# Designing a helical minibinder for an EndoU nuclease-like protein

A lone threonine sits among the leucines of a helical patch on the target, an EndoU nuclease-like protein from Halobacteria. Charged side chains line the rim of this largely hydrophobic site.

Target sequence: MLVGYGEGDLEADHLRRITDTLIDSSISASDLLEVVRSNGNLGETRWVVKKQNDVPGLDNDIVWIERGVPGDDGTGWRHIDDKHTSDLVNKYESIDSSDGVESLVNSIIRNPDRVTTTSDGKAVFVYKVESDKKPVTVYVGSNGFTQTAYPQNLP

Starting binder, 65 residues: SEIERLKREGERFIELLERSGDPRARRVGRFLREIYDLFIDDPDDPDTVELFRLFYDLFKREYLQ

In silico complex, binder last:
């Protein structure tokens, strides 16, 4: 199936991508059910990560990202891409594209330097991409929804 | 009922995939079987129904003529 068909084709394409991930991965049907139970939209989901250990600030061990909504009030991948890709590419020598930013977000969720929490209960995955620069942070709701990512110093 | 029809037709379709000579169809069948088992274990939970219906409808479009 070709990516980029109309809205109905986009949902099917996202579900196919998740299915292909599952066929040869550690993500189970019950992990997908957890996304649904957390009010996730699998038709808009780009990828799912199962954490192998308990994560501060997360209710469960599933983190996922949706295509999302761009702009200041948006969340998810299109928000990150719309609001933060230019800054990330400009600040870090090792990041050169939108695909590079998405790969970095996935990598940070899989293997952060540390995870902390906000006062309102979000998990914050922190990774020092380049040792002389601000770390990159990824903000994830307690249910596992990936909200945004950008450079930020944290204590 | 709609749920009982989904159970019967779903299982028949999964069996078709699991017996296919095409290795990809067999893998899809095993995946869909896992989702089906969650649905059968708790068919009154709309989340299990939603999950199964989403993937069942997707693969039915792909594999049935």
């Amino acid at each position: 199936m070709l990516v980029g068909y109309g809205e109905g084709d986009l949902e099917a394409d996202h579900l196919r991508r998740i299915t292909d991930t599952l066929i040869d991965s550690s993500i189970s049907a019950s992990d997908l059910l957890e996304v649904v139970r957390s009010n996730g939209n699998l038709g808009e989901t780009r990828w799912v990560v199962k954490k192998q250990n308990d994560v501060p600030g997360l209710d469960n061990d599933i983190v996922w990202i949706e295509r999302g909504v761009p702009g200041d009030d948006g969340t998810g991948w299109r928000h990150i891409d719309d609001k933060h890709t230019s800054d990330l590419v400009n600040k870090y020598e090792s990041i050169d594209s939108s695909d590079g930013v998405e790969s970095l977000v996935n990598s940070i969720i899989r293997n952060p330097d540390r995870v902390t929490t906000t006062s309102d209960g979000k998990a914050v995955f922190v990774y020092k991409v380049e040792s002389d620069k601000k770390p990159v942070t990824v903000y994830v709701g307690s249910n596992g929804f990936t909200q945004t990512a950008y450079p930020q110093n944290l204590p | 009922s709609e749920i009982e029809r989904l159970k019967r037709e779903g299982e028949r379709f999964i069996e078709l995939l699991e017996r296919s000579g095409d290795p990809r169809a067999r893998r899809v069948g095993r995946f869909l079987r896992e989702i089906y088992d969650l649905f059968i274990d708790d068919p009154d939970d709309p989340d299990t129904v939603e999950l199964f219906r989403l993937f069942y409808d997707l693969f039915k479009r792909e594999y049935l003529q």

All structures here are predicted, and the effect of each substitution is inferred from the computed interface, with nothing measured.

The threonine is target T19, and binder F31 and F59 rest against it from helices 2 and 3. At the rim, binder R24, D45 and E62 pair with target D20, R37 and R16, respectively. Each variant is made from, and compared with, the working design, meaning the best one so far.

## Helix 3 along the hydrophobic patch

E62A ranks about level with the starting design. Binder E62 forms a salt bridge with target R16, which alanine only grazes, and a like-charge approach between binder R24 and target R16 also disappears. The bridge may be worth little, or the two changes may offset each other. E62 stays.

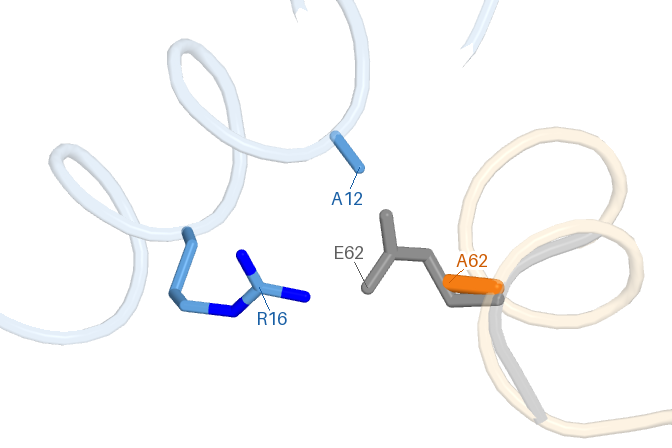
E62A near target A12 and R16, with the old binder laid onto the new pose, the old side chain gray, the new one orange and target residues blue. Each close-up shows one of several predicted models, with close polar atoms joined by dashes; some don't hold up in repeat predictions, and the text doesn't count them.

E50N ranks lower and is dropped. Binder E50 brushes target V36, whereas the shorter, neutral asparagine makes no lasting contact. Binder R24 again loses its proximity to target R16. These small changes do not clearly explain the decline.

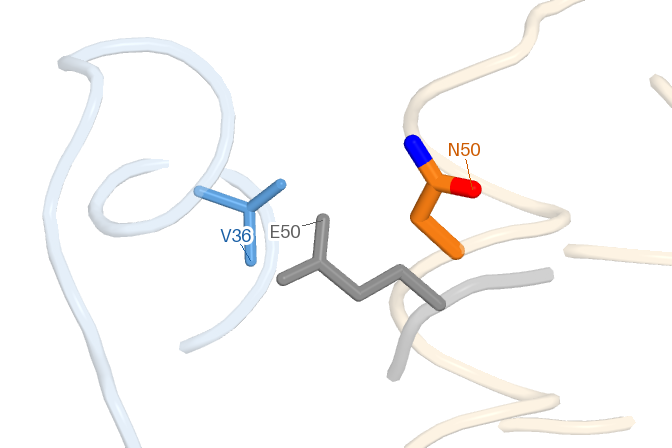
E50N beside target V36.

The calculation strongly disfavors L51F. Binder L51 nestles against target L32 and L33, but with phenylalanine the binder cannot be placed reliably. A rigid aromatic ring is probably too bulky for this space, and leucine remains.

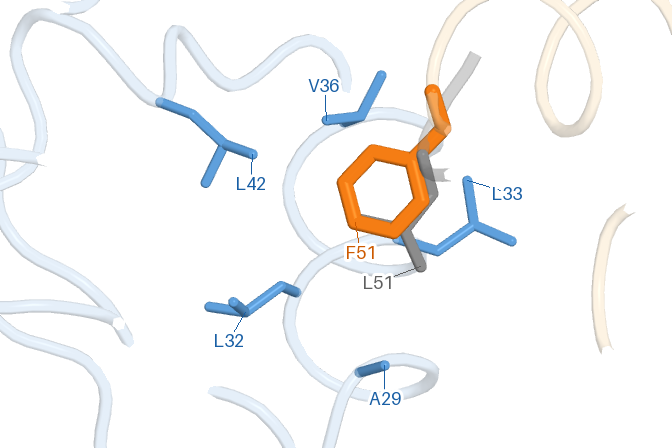
L51F among target A29, L32, L33, V36 and L42.

T48K ranks better and enters the working design. Like the threonine before it, lysine lies against target L33, though it also brings a positive charge near target R37. Its longer hydrocarbon stem may cover the leucine well enough to outweigh that repulsion.

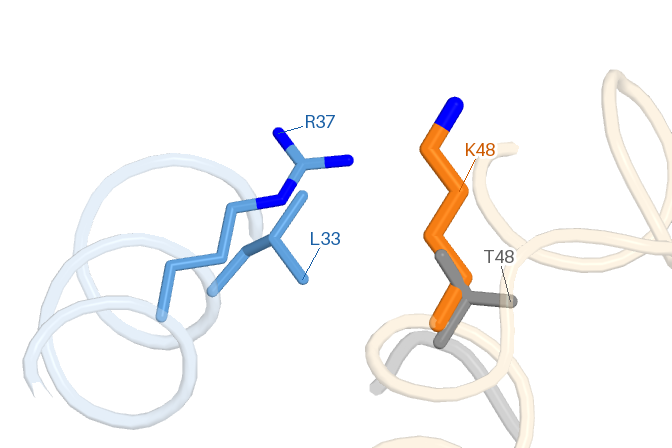
T48K with target L33 and R37.

L58A is favored by the calculation and carried forward. Alanine keeps the leucine's contacts with target A12 and L15 and adds a backbone hydrogen bond to target R16, against which binder E62 now also packs. The smaller side chain plausibly lets this end of helix 3 settle closer.

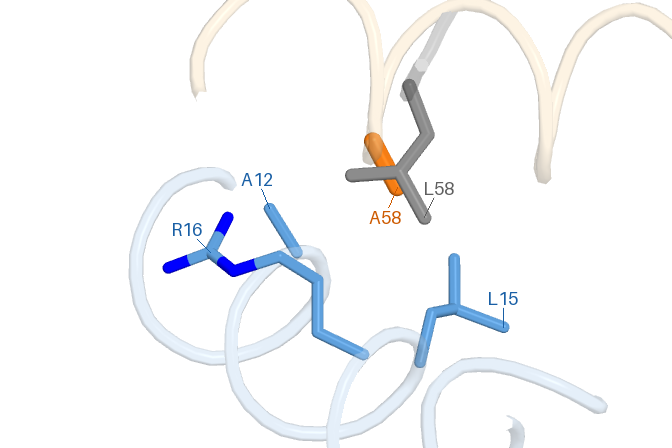
L58A facing target A12, L15 and R16.

## Polar groups in and around the patch

D47S/L54Q/E62R ranks far lower and is discarded. Binder D47 lies against target V36 and R37 and forms a salt bridge with the latter, while serine only skims them. Glutamine at 54 contacts target L42 more fully than leucine does, but arginine at 62 loses the packing and salt bridge with target R16. Binder L38 also leaves target L33. Removing acidic partners from both target arginines is a likely cost, although no single substitution can be blamed.

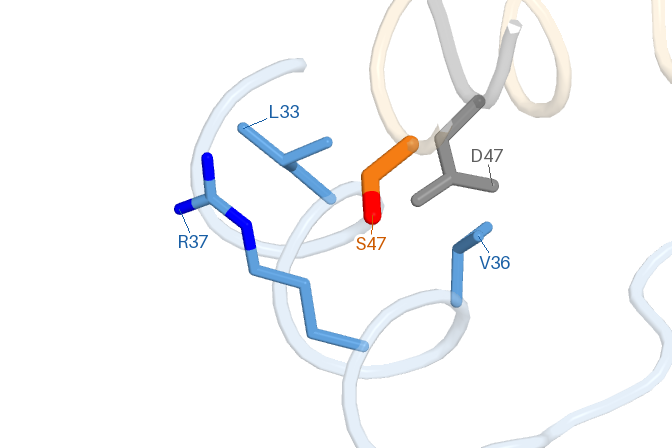
D47S near target L33, V36 and R37.

F59Y is computed to be strongly unfavorable, so phenylalanine stays. Either ring rests on target R16 and T19, and tyrosine adds a hydrogen bond to T19, yet binder L38 loses its contact with target L33. Accommodating the hydroxyl may shift the binder or cost too much in lost hydration. A new hydrogen bond need not be a net gain.

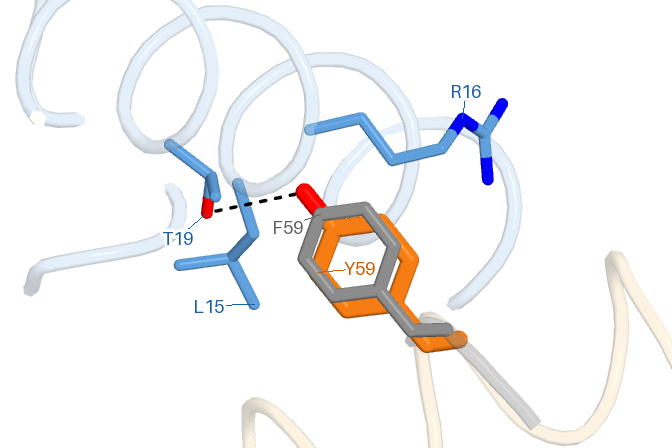
F59Y against target L15, R16 and T19.

With R24E, on helix 2, the design ranks far worse. Arginine forms a salt bridge with target D20, whereas the glutamate variant has no dependable docking arrangement. Turning an attraction into a repulsion between two acids is the likely cause, and R24 is retained.

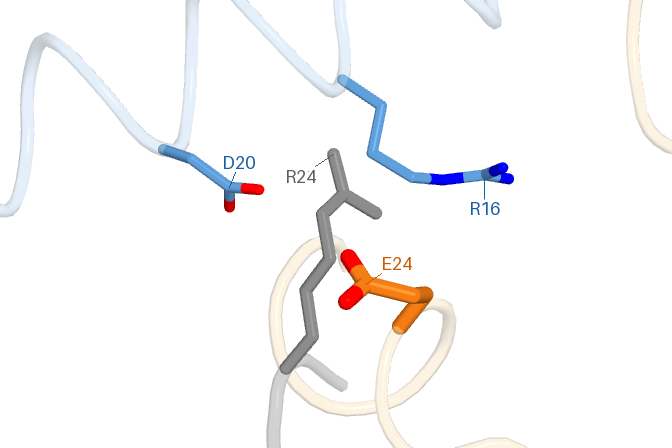
R24E near target R16 and D20.

## The central face of helix 3

D47Q/L51W/A58I is heavily disfavored and set aside. Its placement is too uncertain for new contacts to be read. It removes the charge that pairs with target R37, puts a large ring where leucine meets target L32, L33 and V36, and enlarges the alanine beside target A12 and L15. Crowding would agree with the results for L51F and L58A, but the effects cannot be separated.

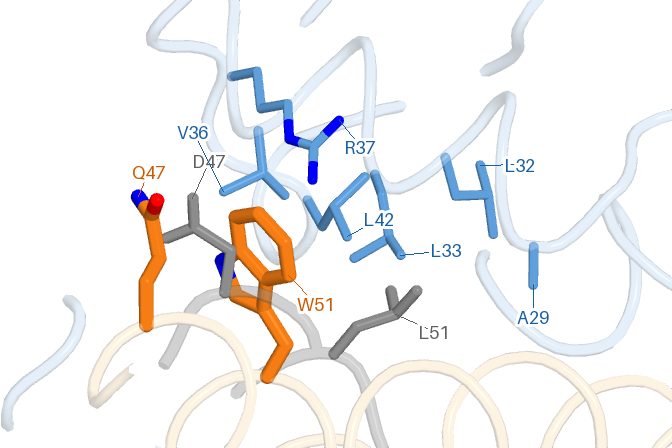
L51W and D47Q with target residues including L32, L33, V36 and R37.

F55Q ranks much lower and is not kept. Binder F55 covers target L15 and L32, and glutamine trades both contacts for a hydrogen bond to target T19. The polar link appears to be poor compensation for a ring that spans two leucines.

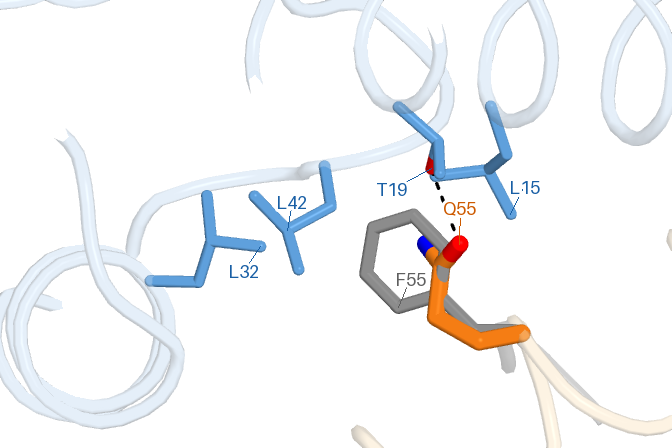
F55Q among target L15, T19, L32 and L42.

## The margins of the interface

E34P ranks higher and joins the working design. Glutamate at this helix 2 position scarcely reaches target A29, whereas proline packs against it, as binder I35 now does too. Proline usually disrupts helices, but here its compact nonpolar ring, or a local bend, may suit the small target alanine.

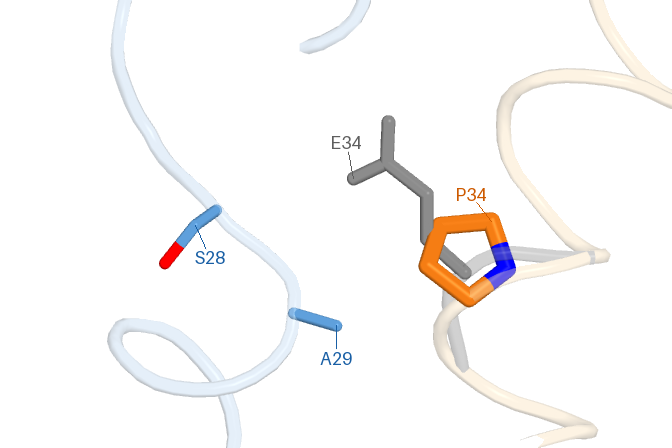
E34P beside target S28 and A29.

F13L/E50K/R61G is computed to be favorable, and all three substitutions are adopted. Binder position 13, on helix 1, has no persistent target contact with either residue. Lysine at 50 lies against target V36, which glutamate only brushes. Glycine at 61 gives up glancing contacts with target A12 and R16, and binder E62 stops packing against R16 while keeping its salt bridge. Better coverage of V36 or less positive charge near R16 could help, but neither is tested alone.

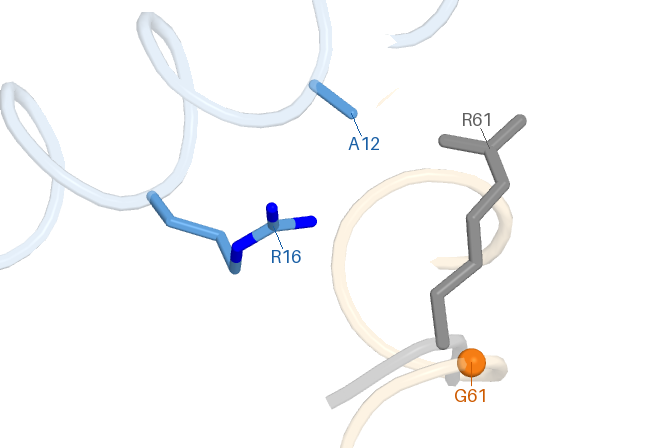
R61G near target A12 and R16.

## Helix 3 and the loop before it

D45L/F55A/A58L ranks far below the working design and is dropped. No trustworthy pose emerges. The substitutions remove the loop's acidic partner for target R37, strip the ring from target L15 and L32, and restore bulk beside target A12. Earlier single substitutions make binder positions 55 and 58 plausible contributors, while the share of D45L is unknown.

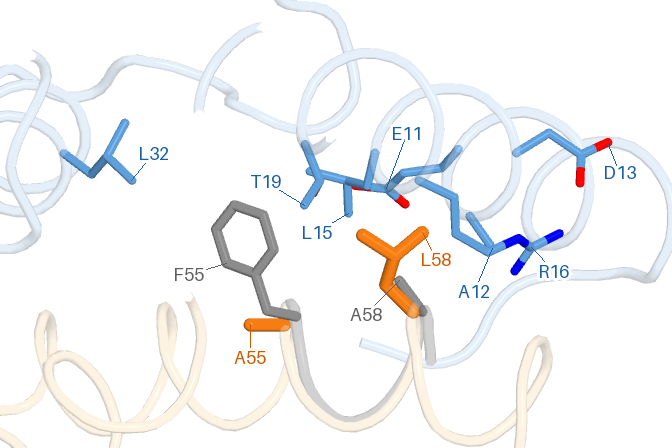
A58L and F55A near target A12, L15, R16 and L32, with the variant laid onto the earlier design's pose.

The calculation strongly disfavors R53I/L54T/F55R, which is also discarded. Binder L54 loses its contacts with target L15 and L42 on becoming threonine, and arginine at 55 keeps neither target L15 nor L32. The binder docks differently, with position 53, previously out of contact, meeting target A29 and L33. Making the central face polar while adding a hydrophobic residue elsewhere may encourage this reorientation.

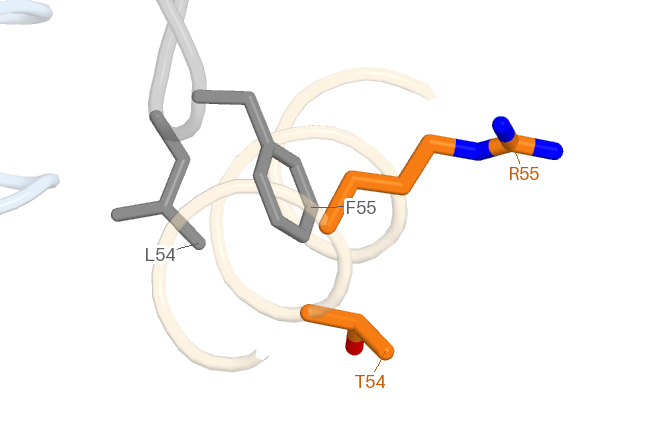
L54T and F55R, with the old binder laid onto the new pose and no target residue close enough to draw.

D47E/K50E/L54S ranks much worse, leaving the working design unchanged. Glutamate at 47 preserves the packing against target V36 and R37 and the salt bridge. However, glutamate at 50 loses target V36, and serine at 54 retains only a faint touch of target L15 in place of leucine's contacts with L15 and L42. Binder R27 also parts from target I23. The combined loss of nonpolar contact is a reasonable explanation.

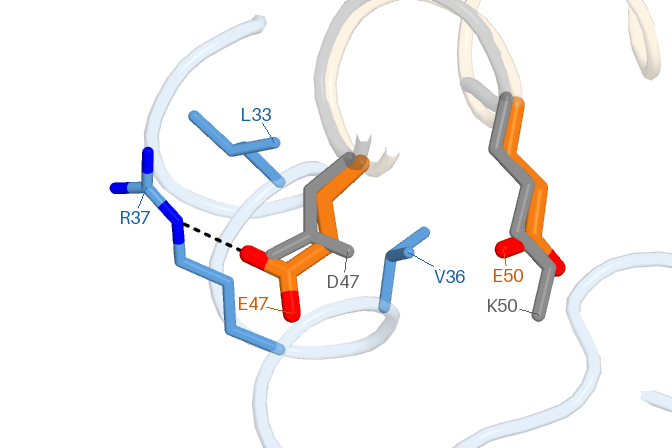
D47E and K50E with target L33, V36 and R37.

## Helix 2 beside target A29 and L33

L38S is computed to be unfavorable, and leucine is kept. Binder L38 rests on target A29 and L33, whereas serine holds no stable contact. Binder L54 also loses target L15 and L42, suggesting that this helix 2 leucine helps seat helix 3.

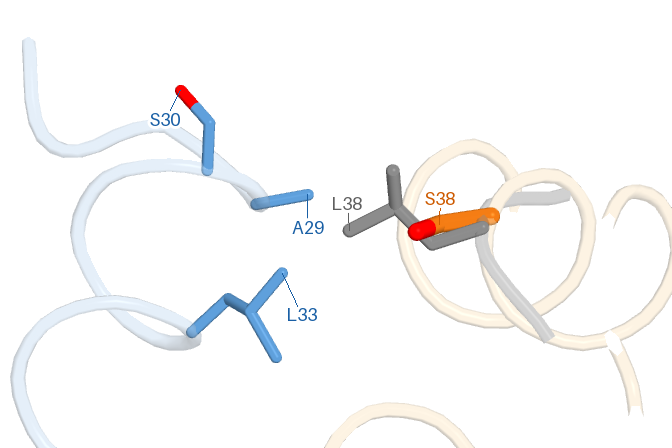
L38S near target A29, S30 and L33.

## What the target wants from a binder

The best design overall carries F13L/E34P/T48K/E50K/L58A/R61G. It ranks far above the start, and its interface is predicted with confidence.

Final sequence: SEIERLKREGERLIELLERSGDPRARRVGRFLRPIYDLFIDDPDDPDKVKLFRLFYDAFKGEYLQ

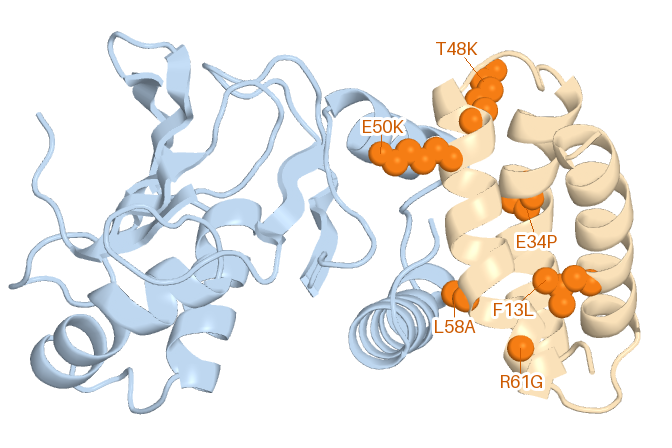
The whole final complex, with the target pale blue, the binder pale orange and side chains that differ from the start as orange spheres.

The predictions favor a closely fitted hydrophobic center. Binder F55 spans target L15 and L32, F59 covers target T19, and L51 fits against target L32, L33 and V36. Binder L38 and L54 extend this surface, as does F31, which is never varied. Compact side chains suit the close approaches, with alanine at 58 beside target A12 and proline at 34 beside target A29.

At the rim, the predictions favor arginine at binder position 24 opposite target D20 and lysine at 48 over target L33. Lysine at 50 and the acids at 45 and 47, which pair with target R37, have support only from combined variants. The salt bridge from binder E62 appears dispensable, at least in the starting design.

The calculation argues against an aromatic ring at binder position 51, bulk at 58, an acid at 24, and polar replacements at 38, 55 or 59, even those that gain a hydrogen bond to target T19.